# Building a nanobody interface on a biotin carrier protein, one change at a time

The target was a bacterial biotin carboxyl carrier protein, the part of acetyl-CoA carboxylase that carries biotin on a lysine side chain. The binder was a nanobody, a single antibody domain of 114 residues. Both are numbered sequentially along the chains shown.

Target sequence: GHTVKSPMVGTFYRASNPGAKPFVEIGDTIKEGETICIVEAMKILNEIEADKSGTVTKILVDNGQAVEYGQPLYVIE

Starting nanobody: QVQLQESGGGLVQAGGSLRLSCAASGSLSSFPLVGWYRQAPGKQREFVAISNDEDAKYAGSVKGRFTISRDNAKNTVYLQMNSLEPEDTAVYYCNVIGSRSFYWGQGTQVTVSA

In silico complex, binder last:
Amino acid sequence: GHTVKSPMVGTFYRASNPGAKPFVEIGDTIKEGETICIVEAMKILNEIEADKSGTVTKILVDNGQAVEYGQPLYVIE
Amino acid sequence: QVQLQESGGGLVQAGGSLRLSCAASGSLSSFPLVGWYRQAPGKQREFVAISNDEDAKYAGSVKGRFTISRDNAKNTVYLQMNSLEPEDTAVYYCNVIGSRSFYWGQGTQVTVSA
């Protein structure tokens, strides 16, 4: 399957704020350009968009985990 | 759409300094984050520096030697590189990051001779 990778260094969040519904869950069908997570850097919340359409089969990073440039975040089919 | 063009790279002896510039074709004030990455031969592109208007973060290998800055009036991002080492040899890429937009430059070669 296709791996969606972080375009930047930062902290990974599954939702727009604490307590909000996650952007995506395993089993969701998503479209290219749809916001799927946040990577926060320097107190700026950056929306990460899916780079291809498909169904989310894995979430590879925990909420609140630090991520590097190029780090896999999701697997989609 | 924003286009970025790096300049200021070149050949320098170890211990030397270079200042890289990254000219943007549009307003940098639309991009809260700016950054620099580098790619050495045979390696993956790696993080060097990222900055907002107040603070900056650096990769451990360059901390204390490199300084990222930007001038929104000139739509230019800078990387001051001091105390260069041969291990700093790479193509350096700037990027700018908005909430839904990520733009990369074409890169500029930096070569540090022993």

The site combined a strand surface (Ile38, Ala41, Ile44, Leu45, Asn46, Glu47, Glu49) with nearby loops (Pro7, Met8, Val9, Ser16, Gly33, Thr35, Met42, Tyr69). It therefore offered exposed greasy side chains next to a patch of acid. Every structure and every binding outcome described here was computed; none was measured.

The starting nanobody had no reliably predicted placement on the target, so its contacts could not be stated. Each trial altered the best design so far, called the parent.

## Trial 1: leucine 33 to glutamine, isoleucine 50 to valine

Leucine 33 to glutamine, in CDR1, was paired with isoleucine 50 to valine, in CDR2. Together they were predicted to weaken binding, and the parent stayed. Neither design had a dependable pose, so no contact accounted for the result, and the pair could not be separated.

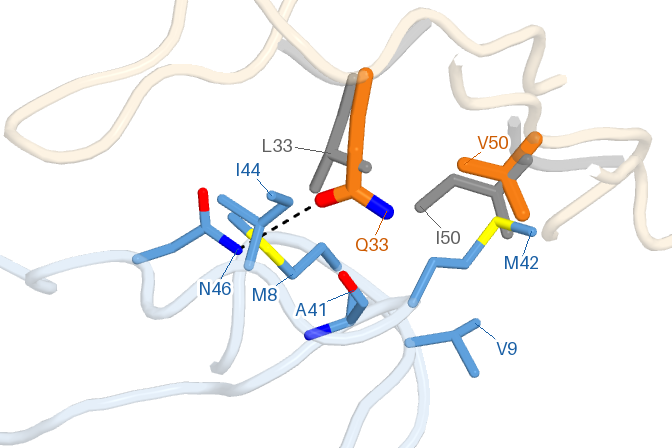
Leu33 to Gln and Ile50 to Val, with old side chains in gray, new ones in orange and the target's Met8, Val9, Ala41, Met42, Ile44 and Asn46 in blue. Only one of the repeated predictions is pictured each time, with dashes for its possible hydrogen bonds; some don't hold up in repeat predictions, and the text doesn't count them.

## Trial 2: arginine 100 to alanine

Arginine 100 to alanine, in CDR3, lowered the predicted affinity, and the parent was kept. The change removed a long, positively charged side chain. With acidic residues at the site, lost charge attraction was a possible reason, but the uncertain poses showed no contact to support it.

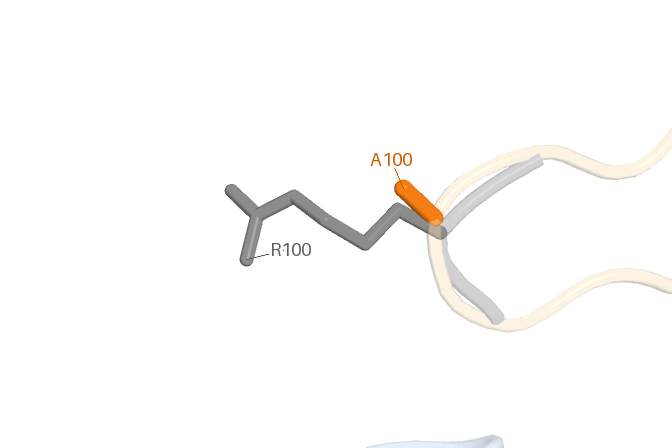
Arg100 to Ala, with the old binder laid onto the new pose; no target residue is close enough to be drawn.

## Trial 3: leucine 33 to tryptophan

Leucine 33 to tryptophan put a large aromatic side chain in CDR1. The variant was predicted to bind more weakly than the parent, which remained in place. Bulk may have been the problem, since tryptophan is greasy too, but again there was no trustworthy pose in which to check.

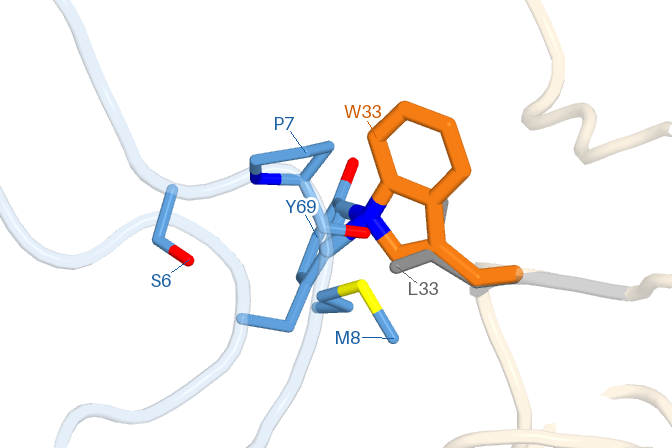
Leu33 to Trp, with the old binder laid onto the new pose and the target's Ser6, Pro7, Met8 and Tyr69 drawn.

## Trial 4: isoleucine 50 to valine, arginine 100 to serine

Isoleucine 50 to valine and arginine 100 to serine were made together, and the pair was predicted to be damaging. The parent did not change. One change trimmed a greasy side chain and the other removed a positive charge. Without a confident pose, their shares could not be told apart.

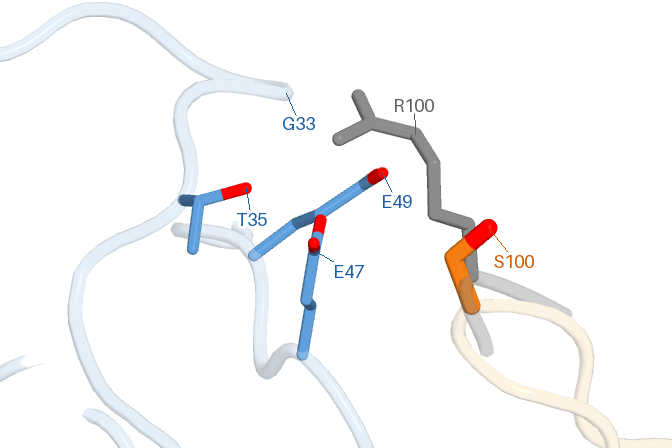
Arg100 to Ser, from the trial that also changed Ile50 to Val, with the target's Gly33, Thr35, Glu47 and Glu49 drawn.

## Trial 5: leucine 33 to histidine, isoleucine 50 to methionine

Leucine 33 to histidine came with isoleucine 50 to methionine. Predicted affinity fell, so the parent was retained. Histidine is more polar than leucine, while methionine keeps position 50 greasy. The model gave no reliable contacts for either, and the result remained unexplained.

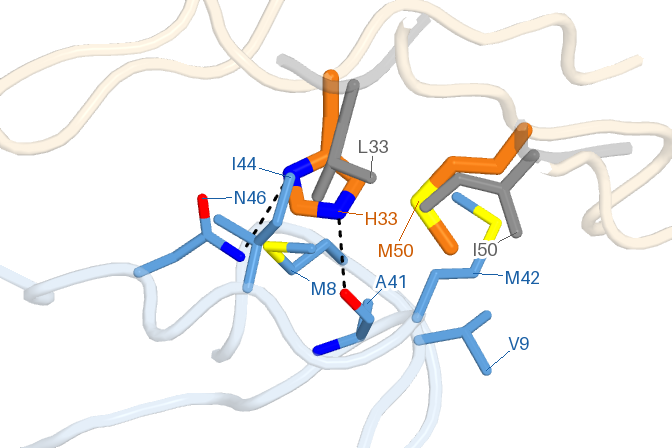
Leu33 to His and Ile50 to Met, with the target's Met8, Val9, Ala41, Met42, Ile44 and Asn46 drawn.

## Trial 6: isoleucine 50 to glutamate

Isoleucine 50 to glutamate replaced a greasy CDR2 side chain with an acidic one. It was predicted to strengthen binding, and this variant became the parent. A confident contact now appeared: Glu50 lay against the target's Met42. That contact alone did not show why an acid should be preferred here, because methionine offers no charge to pair with.

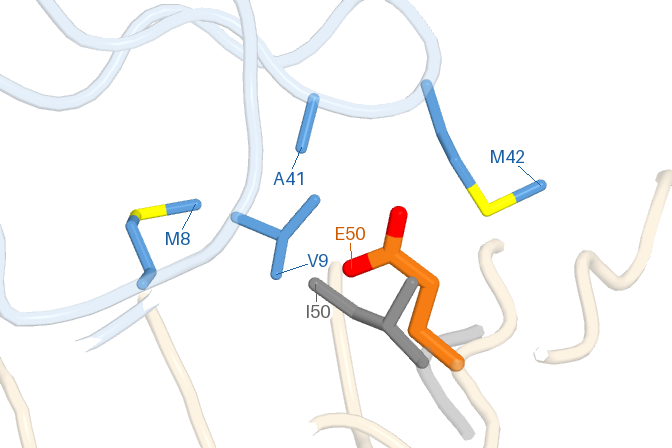
Ile50 to Glu, with the target's Met8, Val9, Ala41 and Met42 drawn.

## Trial 7: leucine 33 to phenylalanine

Leucine 33 to phenylalanine kept CDR1 greasy but made the side chain larger and aromatic. Binding was predicted to be much weaker, and the parent held. In the parent, Leu33 nestled against the target's Ala41, Met42 and Ile44; with Phe33, no confident placement survived. The likely reason was size, with the ring too bulky for the space leucine had filled.

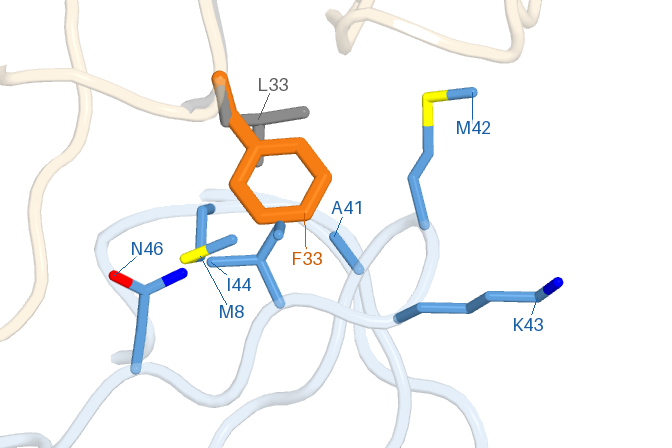
Leu33 to Phe, with the variant laid onto the earlier design's pose and the target's Met8, Ala41, Met42, Lys43, Ile44 and Asn46 drawn.

## Trial 8: asparagine 52 to threonine, serine 99 to arginine

Asparagine 52 to threonine, in CDR2, was combined with serine 99 to arginine, in CDR3. The double variant was predicted to bind more tightly and became the new parent. Asn52 had touched Met42 and hydrogen-bonded through its side chain to that residue's backbone. Thr52 gave up the hydrogen bond but reached both Met42 and Ile44. Residue 99 kept its backbone pairing with the target's Glu47, and the new arginine added a salt bridge to the same residue. Opposite charges offered a plausible reason for the gain, though this trial could not divide the credit.

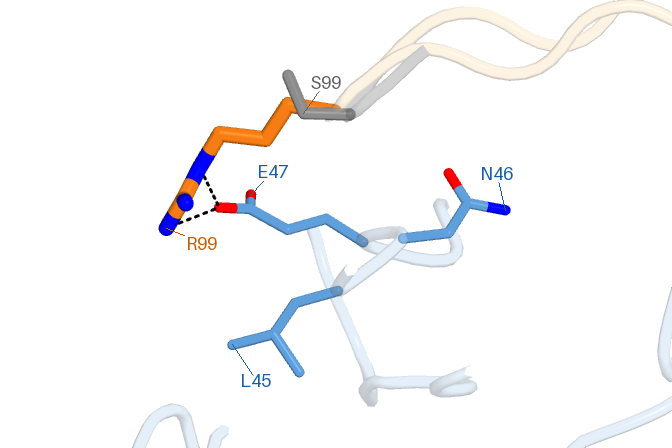
Ser99 to Arg, from the trial that also changed Asn52 to Thr, with the target's Leu45, Asn46 and Glu47 drawn.

## Trial 9: arginine 100 to glycine

Arginine 100 to glycine stripped the whole side chain from this CDR3 position. Predicted affinity dropped sharply, leaving the parent as it was. Arg100 had rested on the target's Glu47 and formed a salt bridge with it; the glycine variant had no confident pose. Loss of that charge pairing was the probable cause, even with Arg99 still present next door.

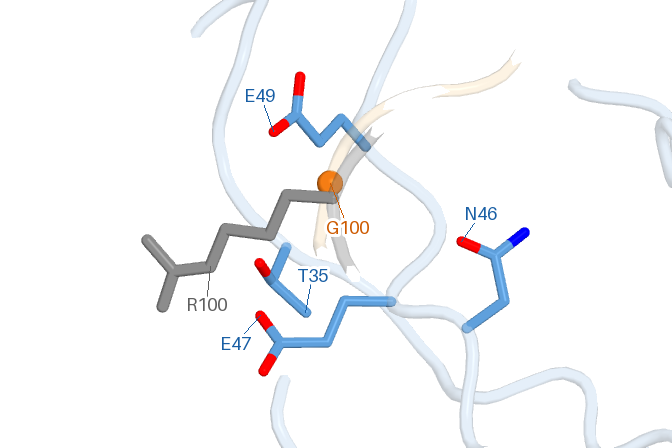
Arg100 to Gly, with the variant laid onto the earlier design's pose and the target's Thr35, Asn46, Glu47 and Glu49 drawn.

## Trial 10: lysine 57 to arginine

Lysine 57 to arginine exchanged one positively charged CDR2 side chain for another. The change was predicted to be advantageous, and it was carried forward. Both residues touched the target's Met42, while Leu33 now also met Ile44. Arginine's broader head group may have covered the methionine better, but the listed contacts at position 57 were the same.

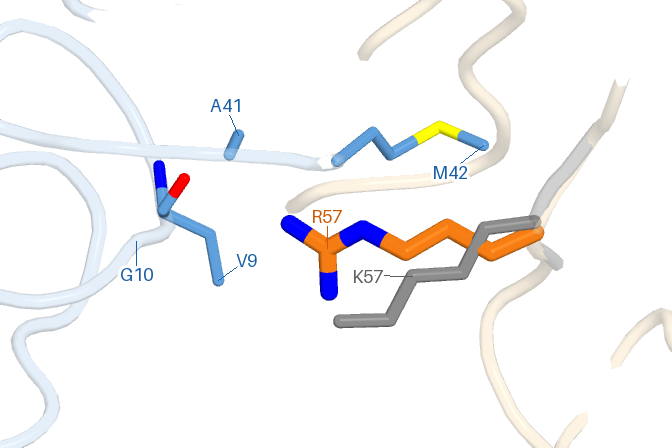
Lys57 to Arg, with the target's Val9, Gly10, Ala41 and Met42 drawn.

## Trial 11: leucine 33 to arginine, phenylalanine 102 to glutamate

Leucine 33 to arginine, in CDR1, and phenylalanine 102 to glutamate, in CDR3, placed charges at two greasy positions. The pair was predicted to weaken binding greatly, and the parent stayed. Leu33 had covered the target's Met42 and Ile44, and Phe102 had covered Pro7 and Met8. Both sets of contacts lost their confident placement. Charged groups probably suited these nonpolar surfaces poorly, but the trial could not say which change did more harm.

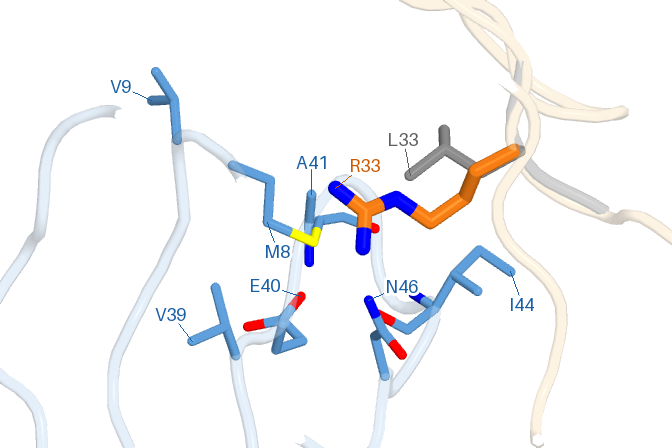
Leu33 to Arg, from the trial that also changed Phe102 to Glu, with the variant laid onto the earlier design's pose and the target's Met8, Val9, Val39, Glu40, Ala41, Ile44 and Asn46 drawn.

## Trial 12: arginine 57 to methionine, arginine 100 to tryptophan

Arginine 57 to methionine and arginine 100 to tryptophan removed two positive charges at once. Much weaker binding was predicted, so neither was kept. Before the change, Arg57 sat on the target's Met42 and Arg100 was salt-bridged to Glu47; afterwards there was no confident pose. Tryptophan cannot replace a positive charge beside an acid, a likely part of the loss, but the effects were not separated.

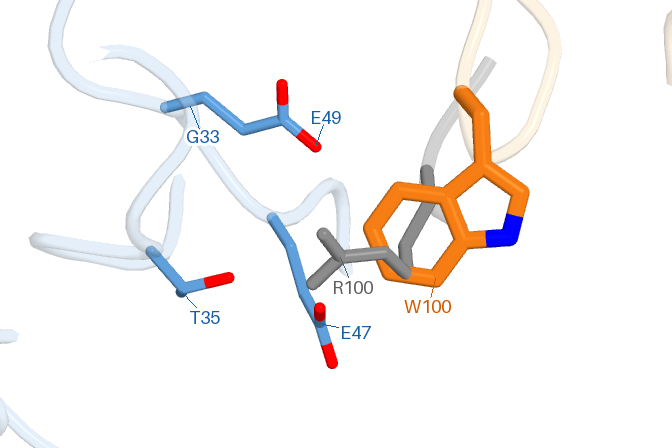
Arg100 to Trp, from the trial that also changed Arg57 to Met, with the target's Gly33, Thr35, Glu47 and Glu49 drawn.

## Trial 13: arginine 99 to serine

Arginine 99 to serine restored the starting residue at this CDR3 position. It was predicted to bind more weakly, and the parent kept Arg99. The backbone pairing with the target's Glu47 survived, while the side chain's contact and salt bridge disappeared. This single change supported the inference that the arginine's charge was useful here.

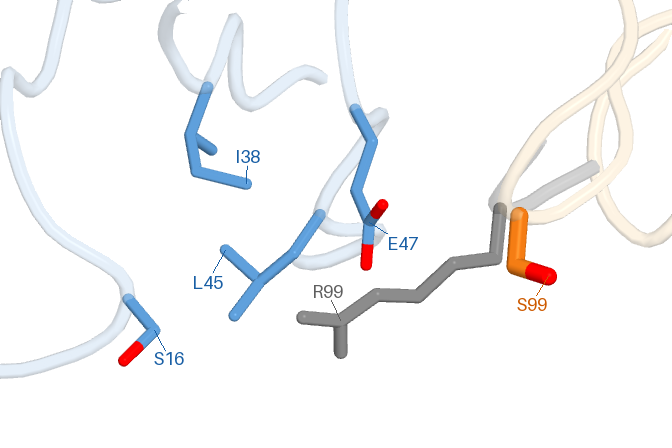
Arg99 to Ser, with the target's Ser16, Ile38, Leu45 and Glu47 drawn.

## Trial 14: arginine 57 to leucine

Arginine 57 to leucine swapped a long charged side chain for a shorter greasy one. The model predicted a large loss of affinity, and the parent was unchanged. Leu57 still touched the target's Met42, just as Arg57 had, so greasy contact was evidently not enough. Positive charge may matter at this position, though no charged partner appeared among its contacts.

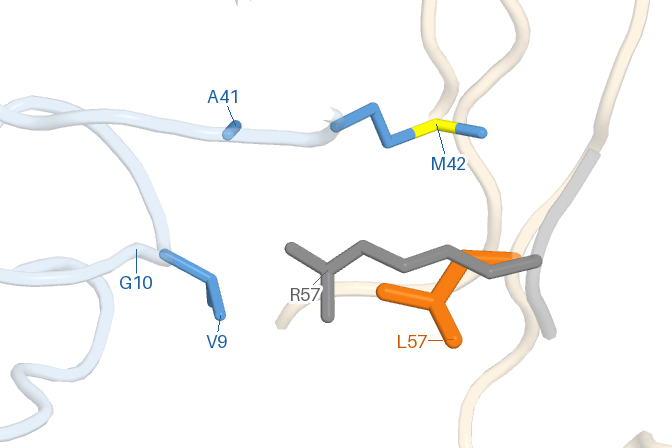
Arg57 to Leu, with the target's Val9, Gly10, Ala41 and Met42 drawn.

## Trial 15: phenylalanine 102 to leucine

Phenylalanine 102 to leucine replaced an aromatic CDR3 side chain with a smaller, still greasy one. Predicted affinity rose substantially, and Leu102 entered the parent. Both residues covered the target's Pro7 and Met8. Nearby, Arg99 gained contact with Leu45, and the backbone of Ser101 gained a hydrogen bond to Asn46. The smaller side chain may have let the loop settle closer.

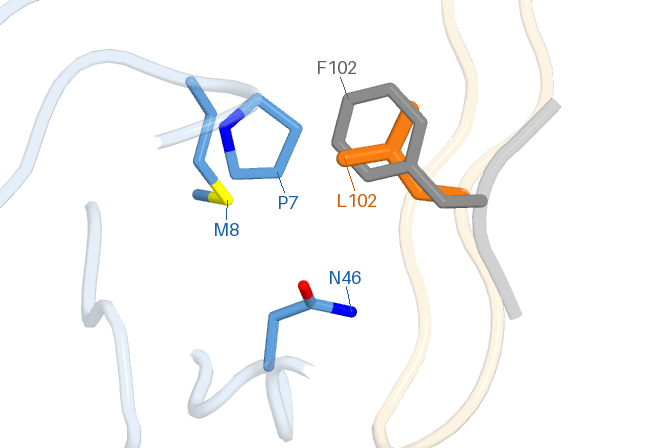
Phe102 to Leu, with the target's Pro7, Met8 and Asn46 drawn.

## Trial 16: glutamate 50 to isoleucine

Glutamate 50 to isoleucine returned the starting residue to CDR2. The variant was predicted to bind less tightly, and Glu50 remained. Ile50 touched Met42 as the glutamate had, and added Val9, but the binder's Tyr37 lost its own contact with Val9. That exchange may have offset the gain; it did not fully explain the preference for an acid.

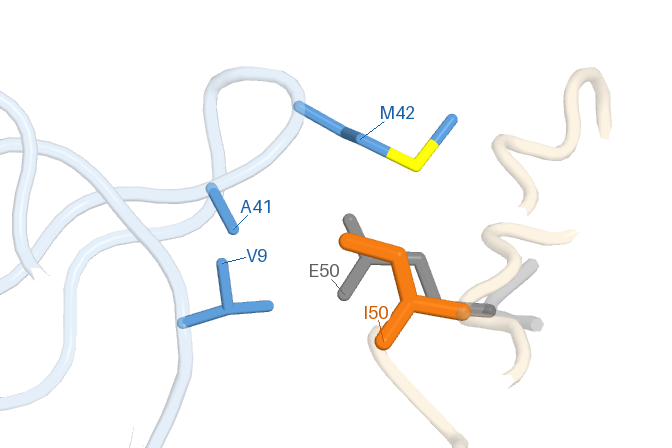
Glu50 to Ile, with the target's Val9, Ala41 and Met42 drawn.

## Trial 17: isoleucine 97 to leucine

Isoleucine 97 to leucine was a subtle change of shape at the start of the CDR3 contacts. It was predicted to weaken binding, and the parent stayed. Leu97 kept Met8 and Asn46 and added Ile44. In return, Leu33 lost Ile44, Arg99 lost Leu45 and Leu102 lost Met8. The different branching probably disturbed neighbors that were already well placed.

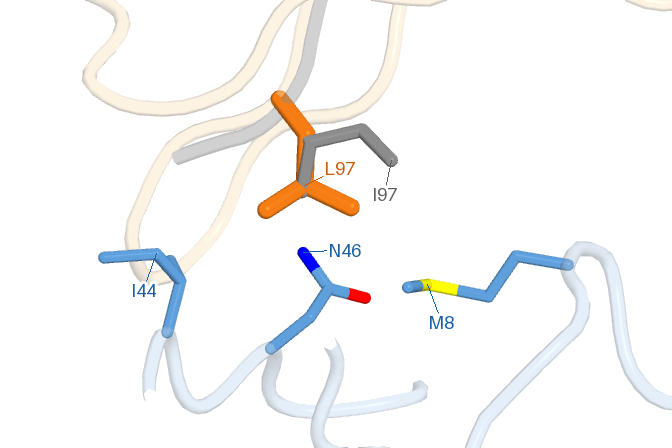
Ile97 to Leu, with the target's Met8, Ile44 and Asn46 drawn.

## Trial 18: glutamate 50 to lysine, arginine 57 to glutamine

Glutamate 50 to lysine reversed one CDR2 charge, while arginine 57 to glutamine removed another. Together they were predicted to be severely damaging, and the parent was retained. Glu50 and Arg57 had both rested on the target's Met42, and neither replacement had a confident contact. The altered charges were a plausible cause, with the blame unassigned.

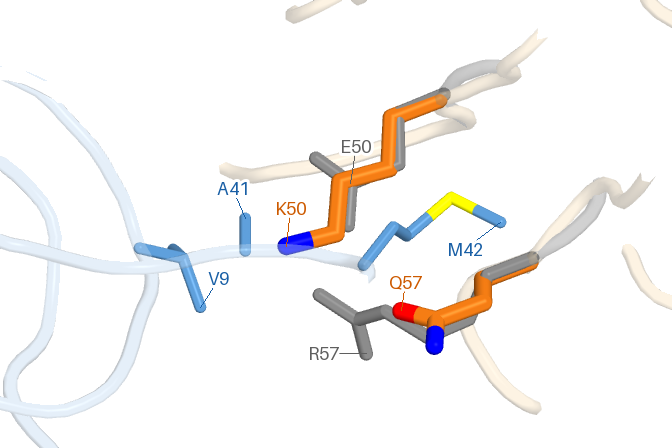
Glu50 to Lys and Arg57 to Gln, with the variant laid onto the earlier design's pose and the target's Val9, Ala41 and Met42 drawn.

## Trial 19: arginine 99 to glycine

Arginine 99 to glycine removed the side chain altogether. Weaker binding was predicted, and Arg99 was kept. The backbone pairing with Glu47 persisted, but the salt bridge and the contact with Leu45 went. Arg100 picked up contacts with Gly33 and Glu49, while Leu33 lost Ile44 and the backbones of Gly98 and Ser101 lost their hydrogen bonds to Asn46. The new contacts apparently did not make up for the lost charge pairing.

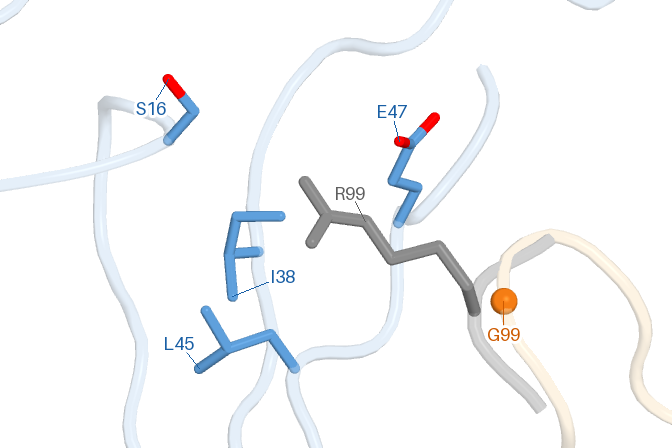
Arg99 to Gly, with the target's Ser16, Ile38, Leu45 and Glu47 drawn.

## The final design

The best design was the parent that emerged from trial 15. It differed from the start by five changes: Glu50, Thr52, Arg57, Arg99 and Leu102. It was predicted to bind far more tightly than the start, with a confident interface.

Final nanobody: QVQLQESGGGLVQAGGSLRLSCAASGSLSSFPLVGWYRQAPGKQREFVAESTDEDARYAGSVKGRFTISRDNAKNTVYLQMNSLEPEDTAVYYCNVIGRRSLYWGQGTQVTVSA

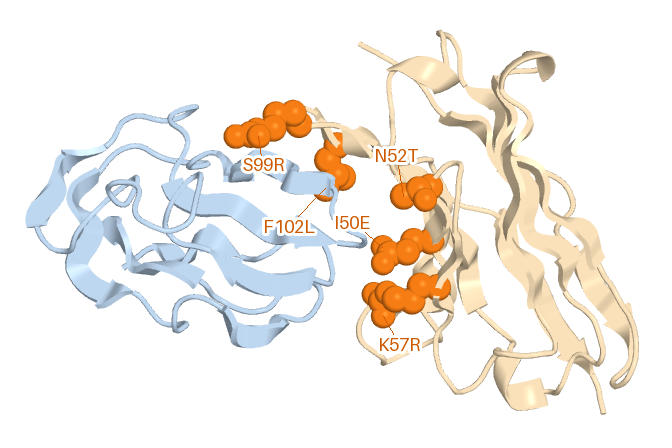
The whole final complex, with the target in pale blue, the binder in pale orange and the side chains that differ from the start as orange spheres.

## What this target wants from a binder

The predictions favored a greasy center with positive charge at its acidic edge. At position 33, leucine suited Ala41, Met42 and Ile44; the larger aromatics tested alone did worse, and polar or charged replacements also fell short, though always with a second change. At 102, leucine over Pro7 and Met8 was favored over phenylalanine. Glutamate there failed only in a pair, so its own effect stayed unknown. At 97, isoleucine was preferred to leucine.

Arginines at 99 and 100 both formed salt bridges with Glu47, and Arg100 also reached Glu49 in the final model. Small replacements at either position were predicted to cost affinity. Around Met42, the predictions favored glutamate at 50 and arginine at 57, where leucine was a poor substitute despite touching the same methionine. The reasons for those two preferences remained less certain. Threonine at 52 arrived with Arg99 and was never tested alone.

The advice, then, is to keep compact greasy side chains over the nonpolar surface, place arginines facing Glu47 and Glu49, and avoid both oversized rings at position 33 and the loss of positive charge at 57, 99 or 100. A new contact is not a gain in itself: several variants added one and were still predicted to bind more weakly.